The target is the FeS cluster biogenesis domain-containing protein from Bombilactobacillus mellis.

Target sequence: MDLNNFEKYSLSVGLISITISKTGITFSKTAITRLNKPRYIEILINYDDKEIAVLPTDKKTEGAAPFFNPDKKNITARLNYKDLLVTLSSMMEWDLTDSSFKVIGKYDADNNALIFDLKTAVTN

Starting binder sequence: SNELLEEFVRIFSQQYDAAIEFIKAGELRRAKARVDFLESLLREGGKMTEKSSRGLPDYDQRIRDFRAFAAKSSAKVARLKRLVAEAEQ

Co-folded model of the target and the binder:
């Protein structure tokens, strides 16, 4: 059977998401791969609209955070900055003691950034 | 040590300074968003401090230290509100 007239179907790989908990911010595999697995990212906060943006950067950028480690076998990334957690939980009035908050984000191609509207968070 | 209070102090100072700079630049919407954030920080900071201090031998001291910080910080927030109101006129 000749497959030349068939095209590969791209299966859904999940959603761009983050989970914010008292121990940090965990990114979904899809979020990491959508940014093309950057080693460093920076975080921008819109305090008025209560959104965050995550975008690739290099290690020389002030505020750059280590993100994807290509030496690990799993595609994982986690931010564990206490000041960021206090900032976001204060801004959103979240109680992270016993709850975590999941936010579905989107990719903004114009800025090569992930955008997360924190107002859309759901508790786990 | 009281790492949580140190975080509140750092975050407050950073965002207070940002609000002042936005007022100087006439960016009053951004200054107001910072004022709202600072108020939320102080309100939620009290809750976080109480919860994080439960069961610790220095519980009472941690509550007093936060309240002292919050009192001084509330006066600064009130000043920011006056500066924003004056800039709107």
């Amino acid at each position: 059977m000749d497959l030349n007239n068939f095209e590969k179907y791209s299966l859904s790989v999940g959603l761009i998401s983050i989970t914010i908990s008292k121990t940090g911010i965990t990114f979904s595999k899809t979020a990491i791969t959508r940014l093309n697995k950057p080693r460093y990212i920076e975080i921008l906060i819109n305090y008025d609209d209560k959104e965050i943006a995550v975008l690739p950067t290099d290690k020389k950028t002030e505020g750059a955070a280590p993100f994807f480690n290509p030496d690990k076998k799993n595609i994982t990334a986690r931010l564990n900055y206490k000041d960021l957690l206090v900032t976001l939980s204060s801004m959103m009035e979240w109680d992270l003691t016993d709850s975590s908050f999941k936010v579905i984000g989107k990719y903004d191609a114009d800025n090569n950034a992930l955008i997360f509207d924190l107002k859309t968070a759901v508790t786990n | 040590s009281n790492e949580l209070l140190e975080e509140f102090v750092r975050i407050f100072s950073q965002q207070y300074d940002a609000a002042i700079e936005f007022i100087k630049a006439g960016e009053l919407r951004r200054a107001k968003a910072r004022v709202d954030f600072l108020e939320s920080l102080l309100r939620e900071g009290g809750k976080m401090t109480e919860k994080s201090s439960r069961g610790l031998p220095d519980y009472d001291q941690r509550i007093r230290d936060f309240r002292a910080f919050a009192a001084k910080s509330s006066a600064k927030v009130a000043r920011l509100k006056r500066l924003v109101a004056e800039a709107e006129q």

All structures and binding effects described here are computed predictions, not laboratory measurements.

## Design 1: E44→M

Binder E44, on helix 2, lies against target S90 and E93, placing one negative charge close to another. With E44→M, predicted binding comes out far stronger than for the starting binder. Methionine keeps these contacts without the charge, and binder S40 now touches and hydrogen-bonds to E93. Relief of repulsion is the likely reason. This design becomes the template, the best so far, on which further mutations are made.

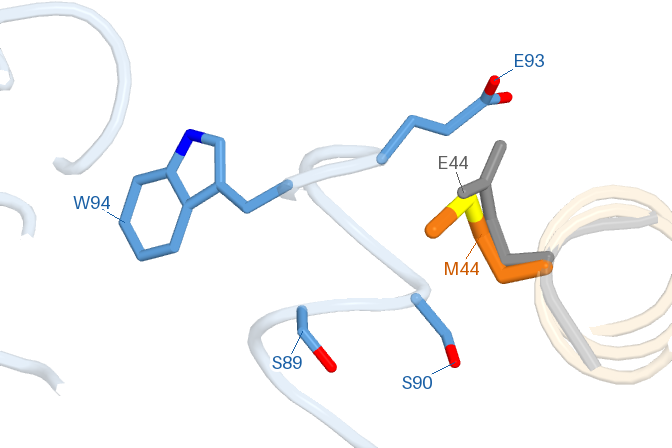
E44→M near target S90 and E93, with the old side chain gray, the new one orange and target residues blue. Only one of the repeated predictions is pictured each time, with dashes for its possible hydrogen bonds; the discussion ignores those that don't recur across predictions.

## Design 2: F37→Y and K51→D

On binder helix 2, F37 rests against target Y47, T87 and M91, while K51 forms a salt bridge with target D95. The variant's predicted engagement with the target fades sharply. Tyrosine keeps the ring's contacts and adds target S90. D51 hydrogen-bonds to target T97 but sits close to D95. Turning an attraction into a repulsion plausibly hurts, though the tyrosine may share the blame.

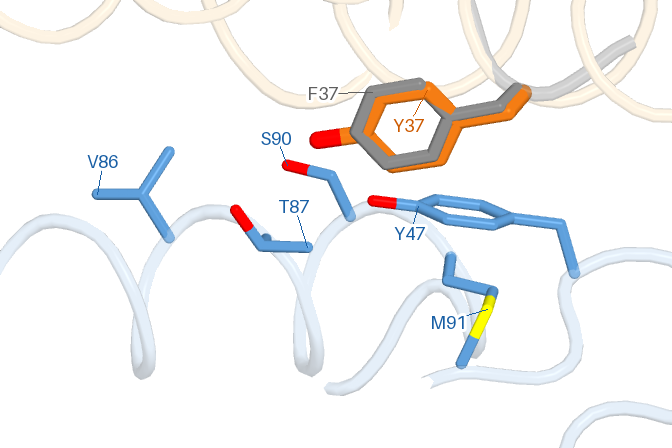
F37→Y among target Y47, T87, S90 and M91.

## Design 3: E3→Q and M44→R

Binder E3, on helix 1, pairs with target K82, and M44 covers target S90 and E93. Introducing E3→Q and M44→R lowers predicted affinity. Q3 only grazes K82. R44 keeps methionine's contacts, reaches target D95 and hydrogen-bonds to the backbone of target W94, while binder R29 gains a salt bridge with target D49. The lost pairing with K82 may outweigh these additions, but the two mutations cannot be separated.

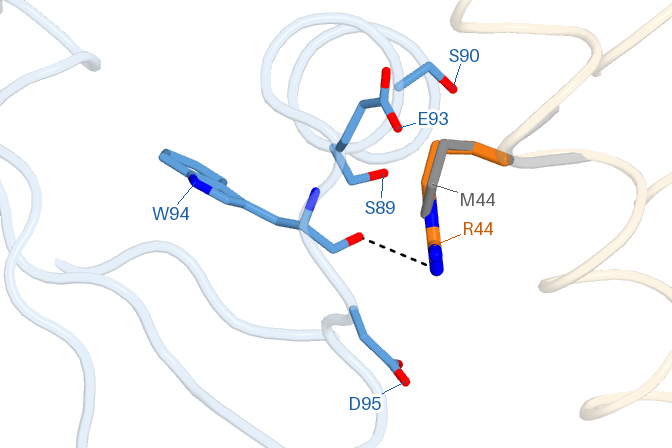
M44→R beside target S90, E93, W94 and D95.

## Design 4: M44→S

Binder M44 again starts against target S90 and E93, and this time it changes alone. In the prediction, M44→S leaves the complex about as stable as the template's. Serine touches only S90, and binder K51 settles against target D95. Since a small polar residue does about as well as methionine, the first design's gain probably owes more to removing glutamate than to adding a hydrophobic chain. The template keeps M44.

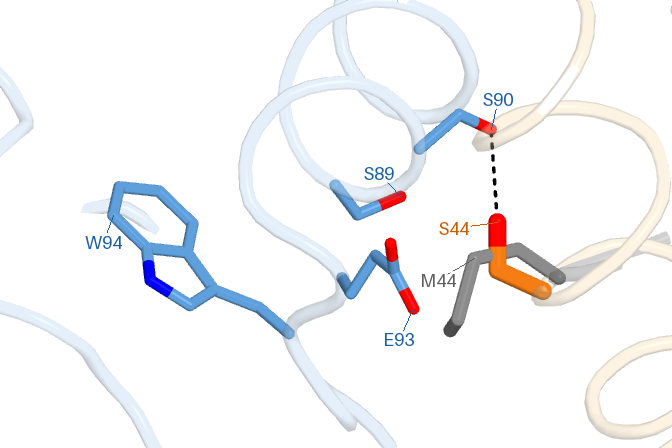
M44→S beside target S90 and E93.

## Design 5: F37→Q

The ring of binder F37 spans target Y47, T87 and M91. The F37→Q variant is expected to lose affinity for the target. Glutamine still meets Y47 and M91 and hydrogen-bonds to the backbone of T87, while binder S40 loses some contact with target E93. A polar amide seems a poor substitute for a broad nonpolar face next to tyrosine and methionine.

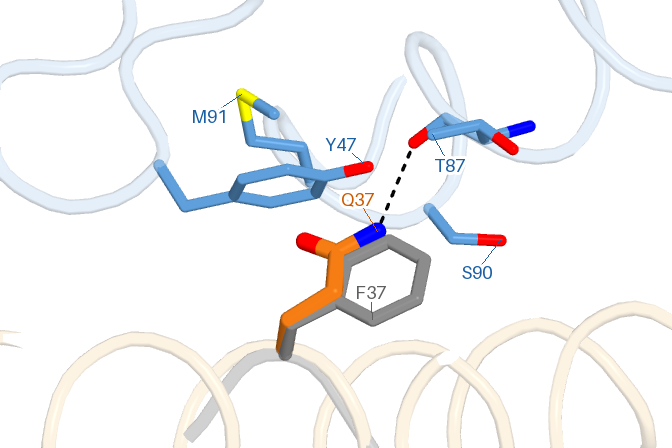
F37→Q among target Y47, T87 and M91.

## Design 6: F37→I and R43→I

Binder F37 contacts target Y47, T87 and M91, and R43, further along helix 2, forms a salt bridge with target E93. With both changed to isoleucine, predicted binding comes out far weaker than for the template. The binder cannot be placed reliably, so there are no new contacts to read. Losing an aromatic ring and a charge pair together may be too much.

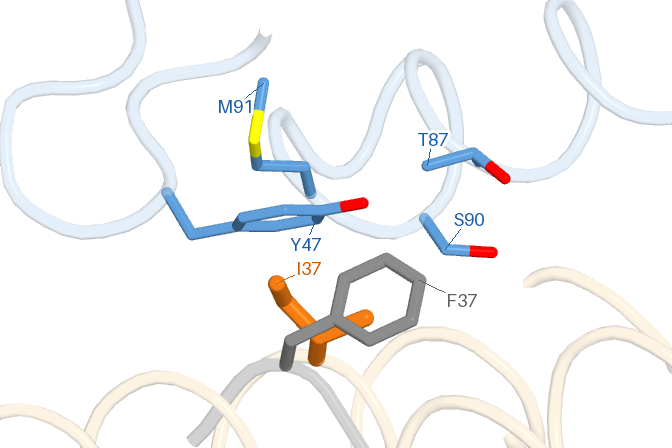
F37→I with target Y47, T87, S90 and M91.

## Design 7: F8→L

Binder F8, on helix 1, leans on target V86. The F8→L variant's engagement with the target likely intensifies. Leucine only brushes V86, and binder S40 loses some contact with target E93, so the contacts do not explain the gain. The smaller side chain may simply fit the binder's helices better. This design becomes the template, carrying L8 and M44.

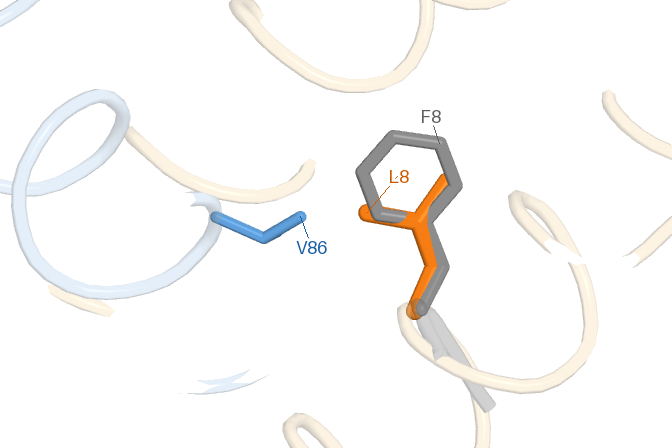
F8→L near target V86.

## Design 8: R34→T and R43→K

Binder R34, on helix 2, lies along target Y47, and R43 pairs with target E93. Introducing R34→T and R43→K lowers modelled affinity. T34 makes no lasting contact with the target. K43 preserves the salt bridge, but binder S40 loses its hydrogen bond to E93, while binder K51 gains one to target T97. Poorer coverage of Y47, a looser hold on E93, or both could be responsible.

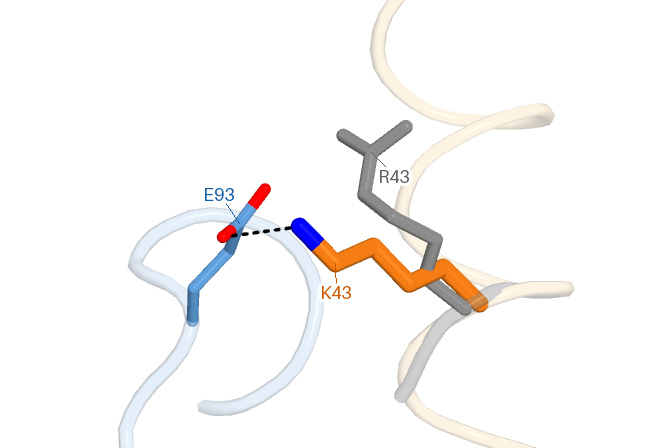
R43→K beside target E93.

## Design 9: I11→T

Binder I11, on helix 1, sits against D83 and V86 of the target's helix. I11→T is predicted to destabilize the complex. Threonine loses both contacts and only skims target T87. Binder E7 gains contact with V86, and binder S40 with target E93, without making up the difference. Threonine is branched like isoleucine but shorter and more polar, which suggests that this position needs nonpolar reach.

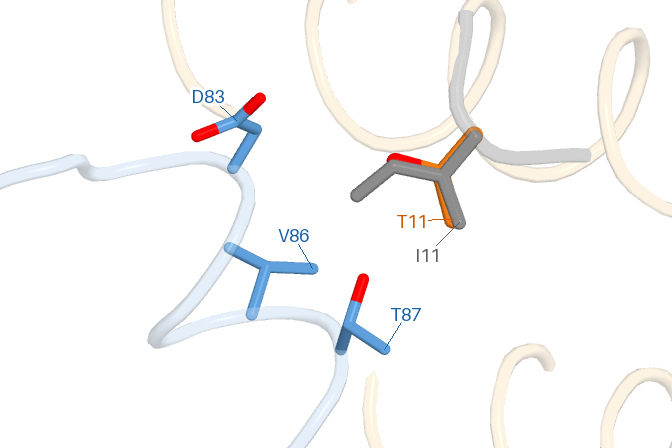
I11→T near target D83, V86 and T87.

## Design 10: R34→Q and M44→L

Binder R34 flanks target Y47, and M44 lies over target S90 and E93. The variant with R34→Q and M44→L is expected to lose much of the template's affinity. Q34 still touches Y47, while L44 meets target S89 and S90 and leaves E93. Serine also left E93 at no evident cost, so that alone is an unlikely cause. Leucine's branched shape or the loss of arginine may matter, and both designs that replace R34 fare worse.

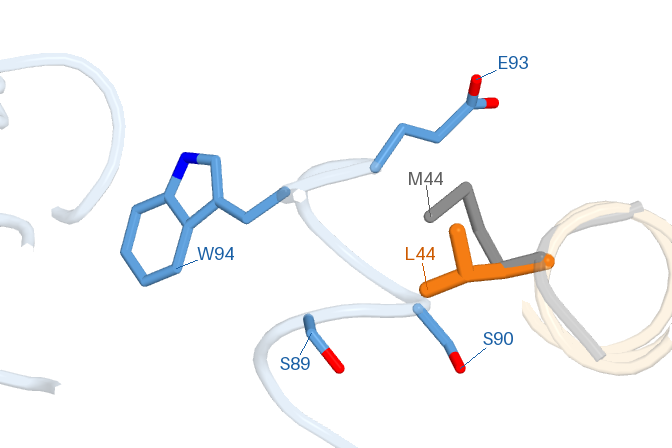
M44→L beside target S89, S90 and E93.

## Design 11: L41→F

Binder L41, on helix 2, rests on target S90. With L41→F, computed binding comes out weaker than for the template. Phenylalanine keeps that contact, and others appear: binder F37 with target S90, binder S40 with target E93, and binder M48 with target V86. These additions do not account for a loss. Perhaps the ring is too bulky to sit comfortably against the target's helix.

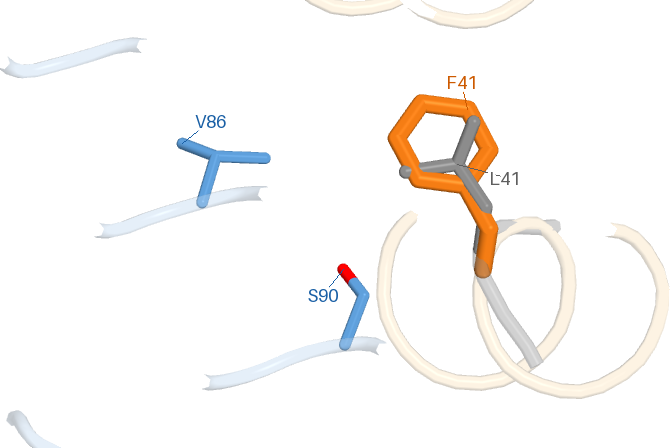
L41→F near target V86 and S90.

## Design 12: L4→F and S40→N

Binder L4, on helix 1, hardly reaches target V86, while S40, on helix 2, hydrogen-bonds to target E93. This variant's engagement with the target likely fades. F4 now lies against V86, and N40 touches E93 without the hydrogen bond. Binder F37 gains target S90, and binder E7 loses its packing against target D83. The missing hydrogen bond is a plausible cost, though the new ring could also disturb helix 1.

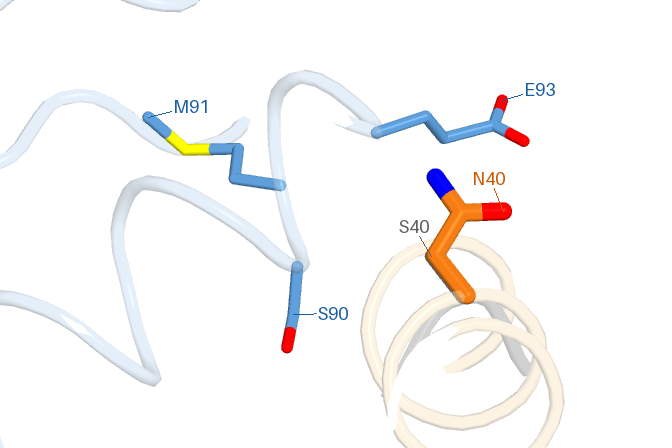
S40→N beside target S90, M91 and E93.

## Design 13: R30→K

Binder R30, on helix 2, has no persistent contact with the target. Introducing R30→K keeps predicted affinity about where it was. Lysine also stays clear of the target and preserves the positive charge, so there is little reason to expect a difference. The template keeps R30.

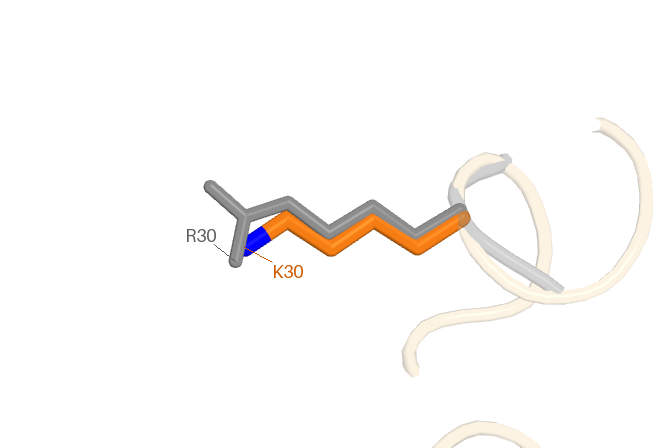
R30→K, with no target residue close enough to draw.

## Design 14: I11→A

Binder I11 covers target D83 and V86. In the model, I11→A greatly destabilizes the complex. Alanine makes no consistent target contact, and the extra contact between binder S40 and target E93 does not compensate. The series from isoleucine through threonine to alanine gets worse as the side chain shrinks, suggesting that I11 fills a space central to the interface.

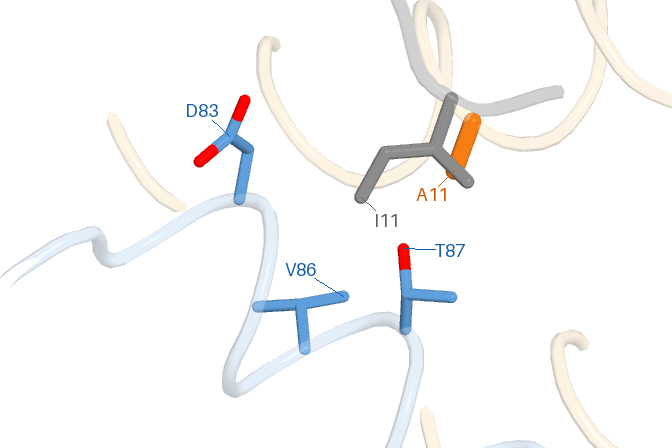
I11→A near target D83, V86 and T87.

## Design 15: A33→W and F37→W

Binder A33 sits close against the target loop residues Y47 and D48, one helical turn from F37, which meets target Y47, T87 and M91. The double tryptophan variant is expected to lose a great deal of affinity. No trustworthy arrangement of the complex emerges. Two large rings probably overcrowd the space around Y47, though either might be enough alone.

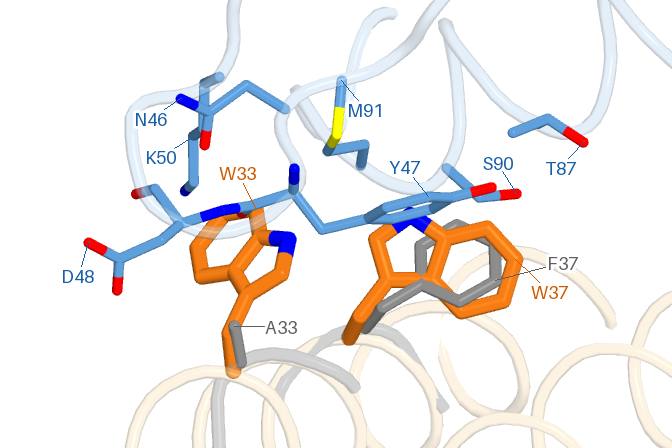
A33→W and F37→W laid onto the template's pose, near target Y47, D48, T87 and M91.

## Design 16: R43→Q

Binder R43 forms a salt bridge with E93 in a target loop. With R43→Q, predicted binding comes out weaker than for the template. The shorter, neutral glutamine makes only glancing contact with E93. Because this mutation comes alone, it is the clearest evidence that the charge pair contributes.

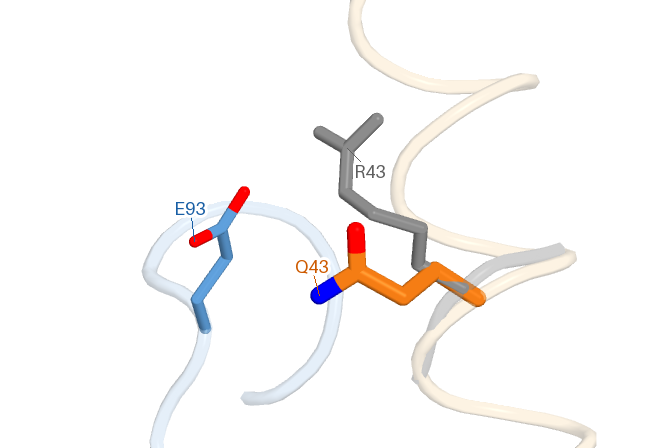
R43→Q beside target E93.

## Design 17: E7→I and F66→N

Binder E7, on helix 1, lies against target D83, again bringing negative charges together. F66, on binder helix 3, has no stable target contact. The variant's engagement with the target likely intensifies. I7 keeps the contact with D83, sheds the charge and adds target V86, while N66 remains off the interface. E7→I is the more natural explanation, but an indirect effect of F66→N cannot be excluded. Both mutations are carried forward.

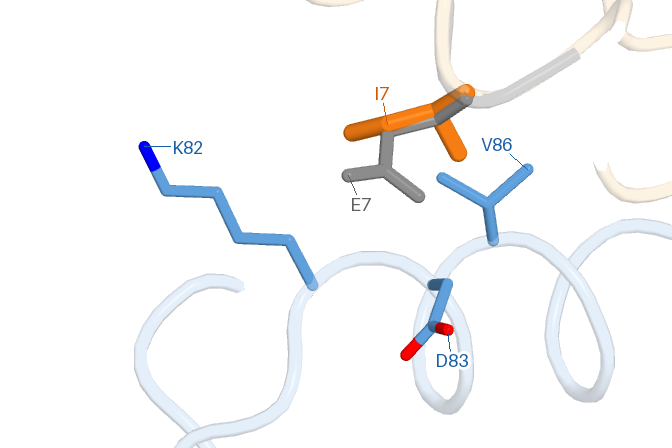
E7→I near target K82, D83 and V86.

## The final design

Design 17 is the best overall, combining E7→I, F8→L, E44→M and F66→N. Its interface is modelled with confidence, and its predicted binding is far stronger than the starting binder's.

Final binder sequence: SNELLEILVRIFSQQYDAAIEFIKAGELRRAKARVDFLESLLRMGGKMTEKSSRGLPDYDQRIRDNRAFAAKSSAKVARLKRLVAEAEQ

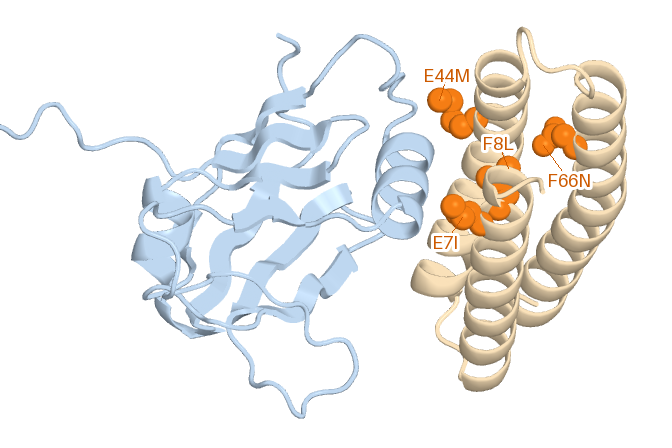
The whole final complex, with the target pale blue, the binder pale orange and the side chains that differ from the start as orange spheres.

## What the target wants

The predictions favor nonpolar side chains against the target's helix, sized to fit. Binder I11 against target D83 and V86, and binder F37 against target Y47, T87 and M91, appear to carry the interface. Isoleucine seems to suit binder position 7, and leucine does better than phenylalanine at both 8 and 41. Around target Y47, the best design retains binder Q15's hydrogen bond, the small A33 and the long R34.

They also favor matching the target's charges. The best support is for binder R43 opposite target E93, with an uncharged residue such as methionine or serine at 44. The final model also has binder S40 hydrogen-bonded to E93, and pairs binder E3, R29 and K51 with target K82, D48 and D95, respectively, though none of these is tested alone.

The predictions argue against acidic side chains facing target E93 and, less certainly, D83 or D95. They also disfavor shrinking binder I11, making position 37 polar, and crowding target Y47 with large rings.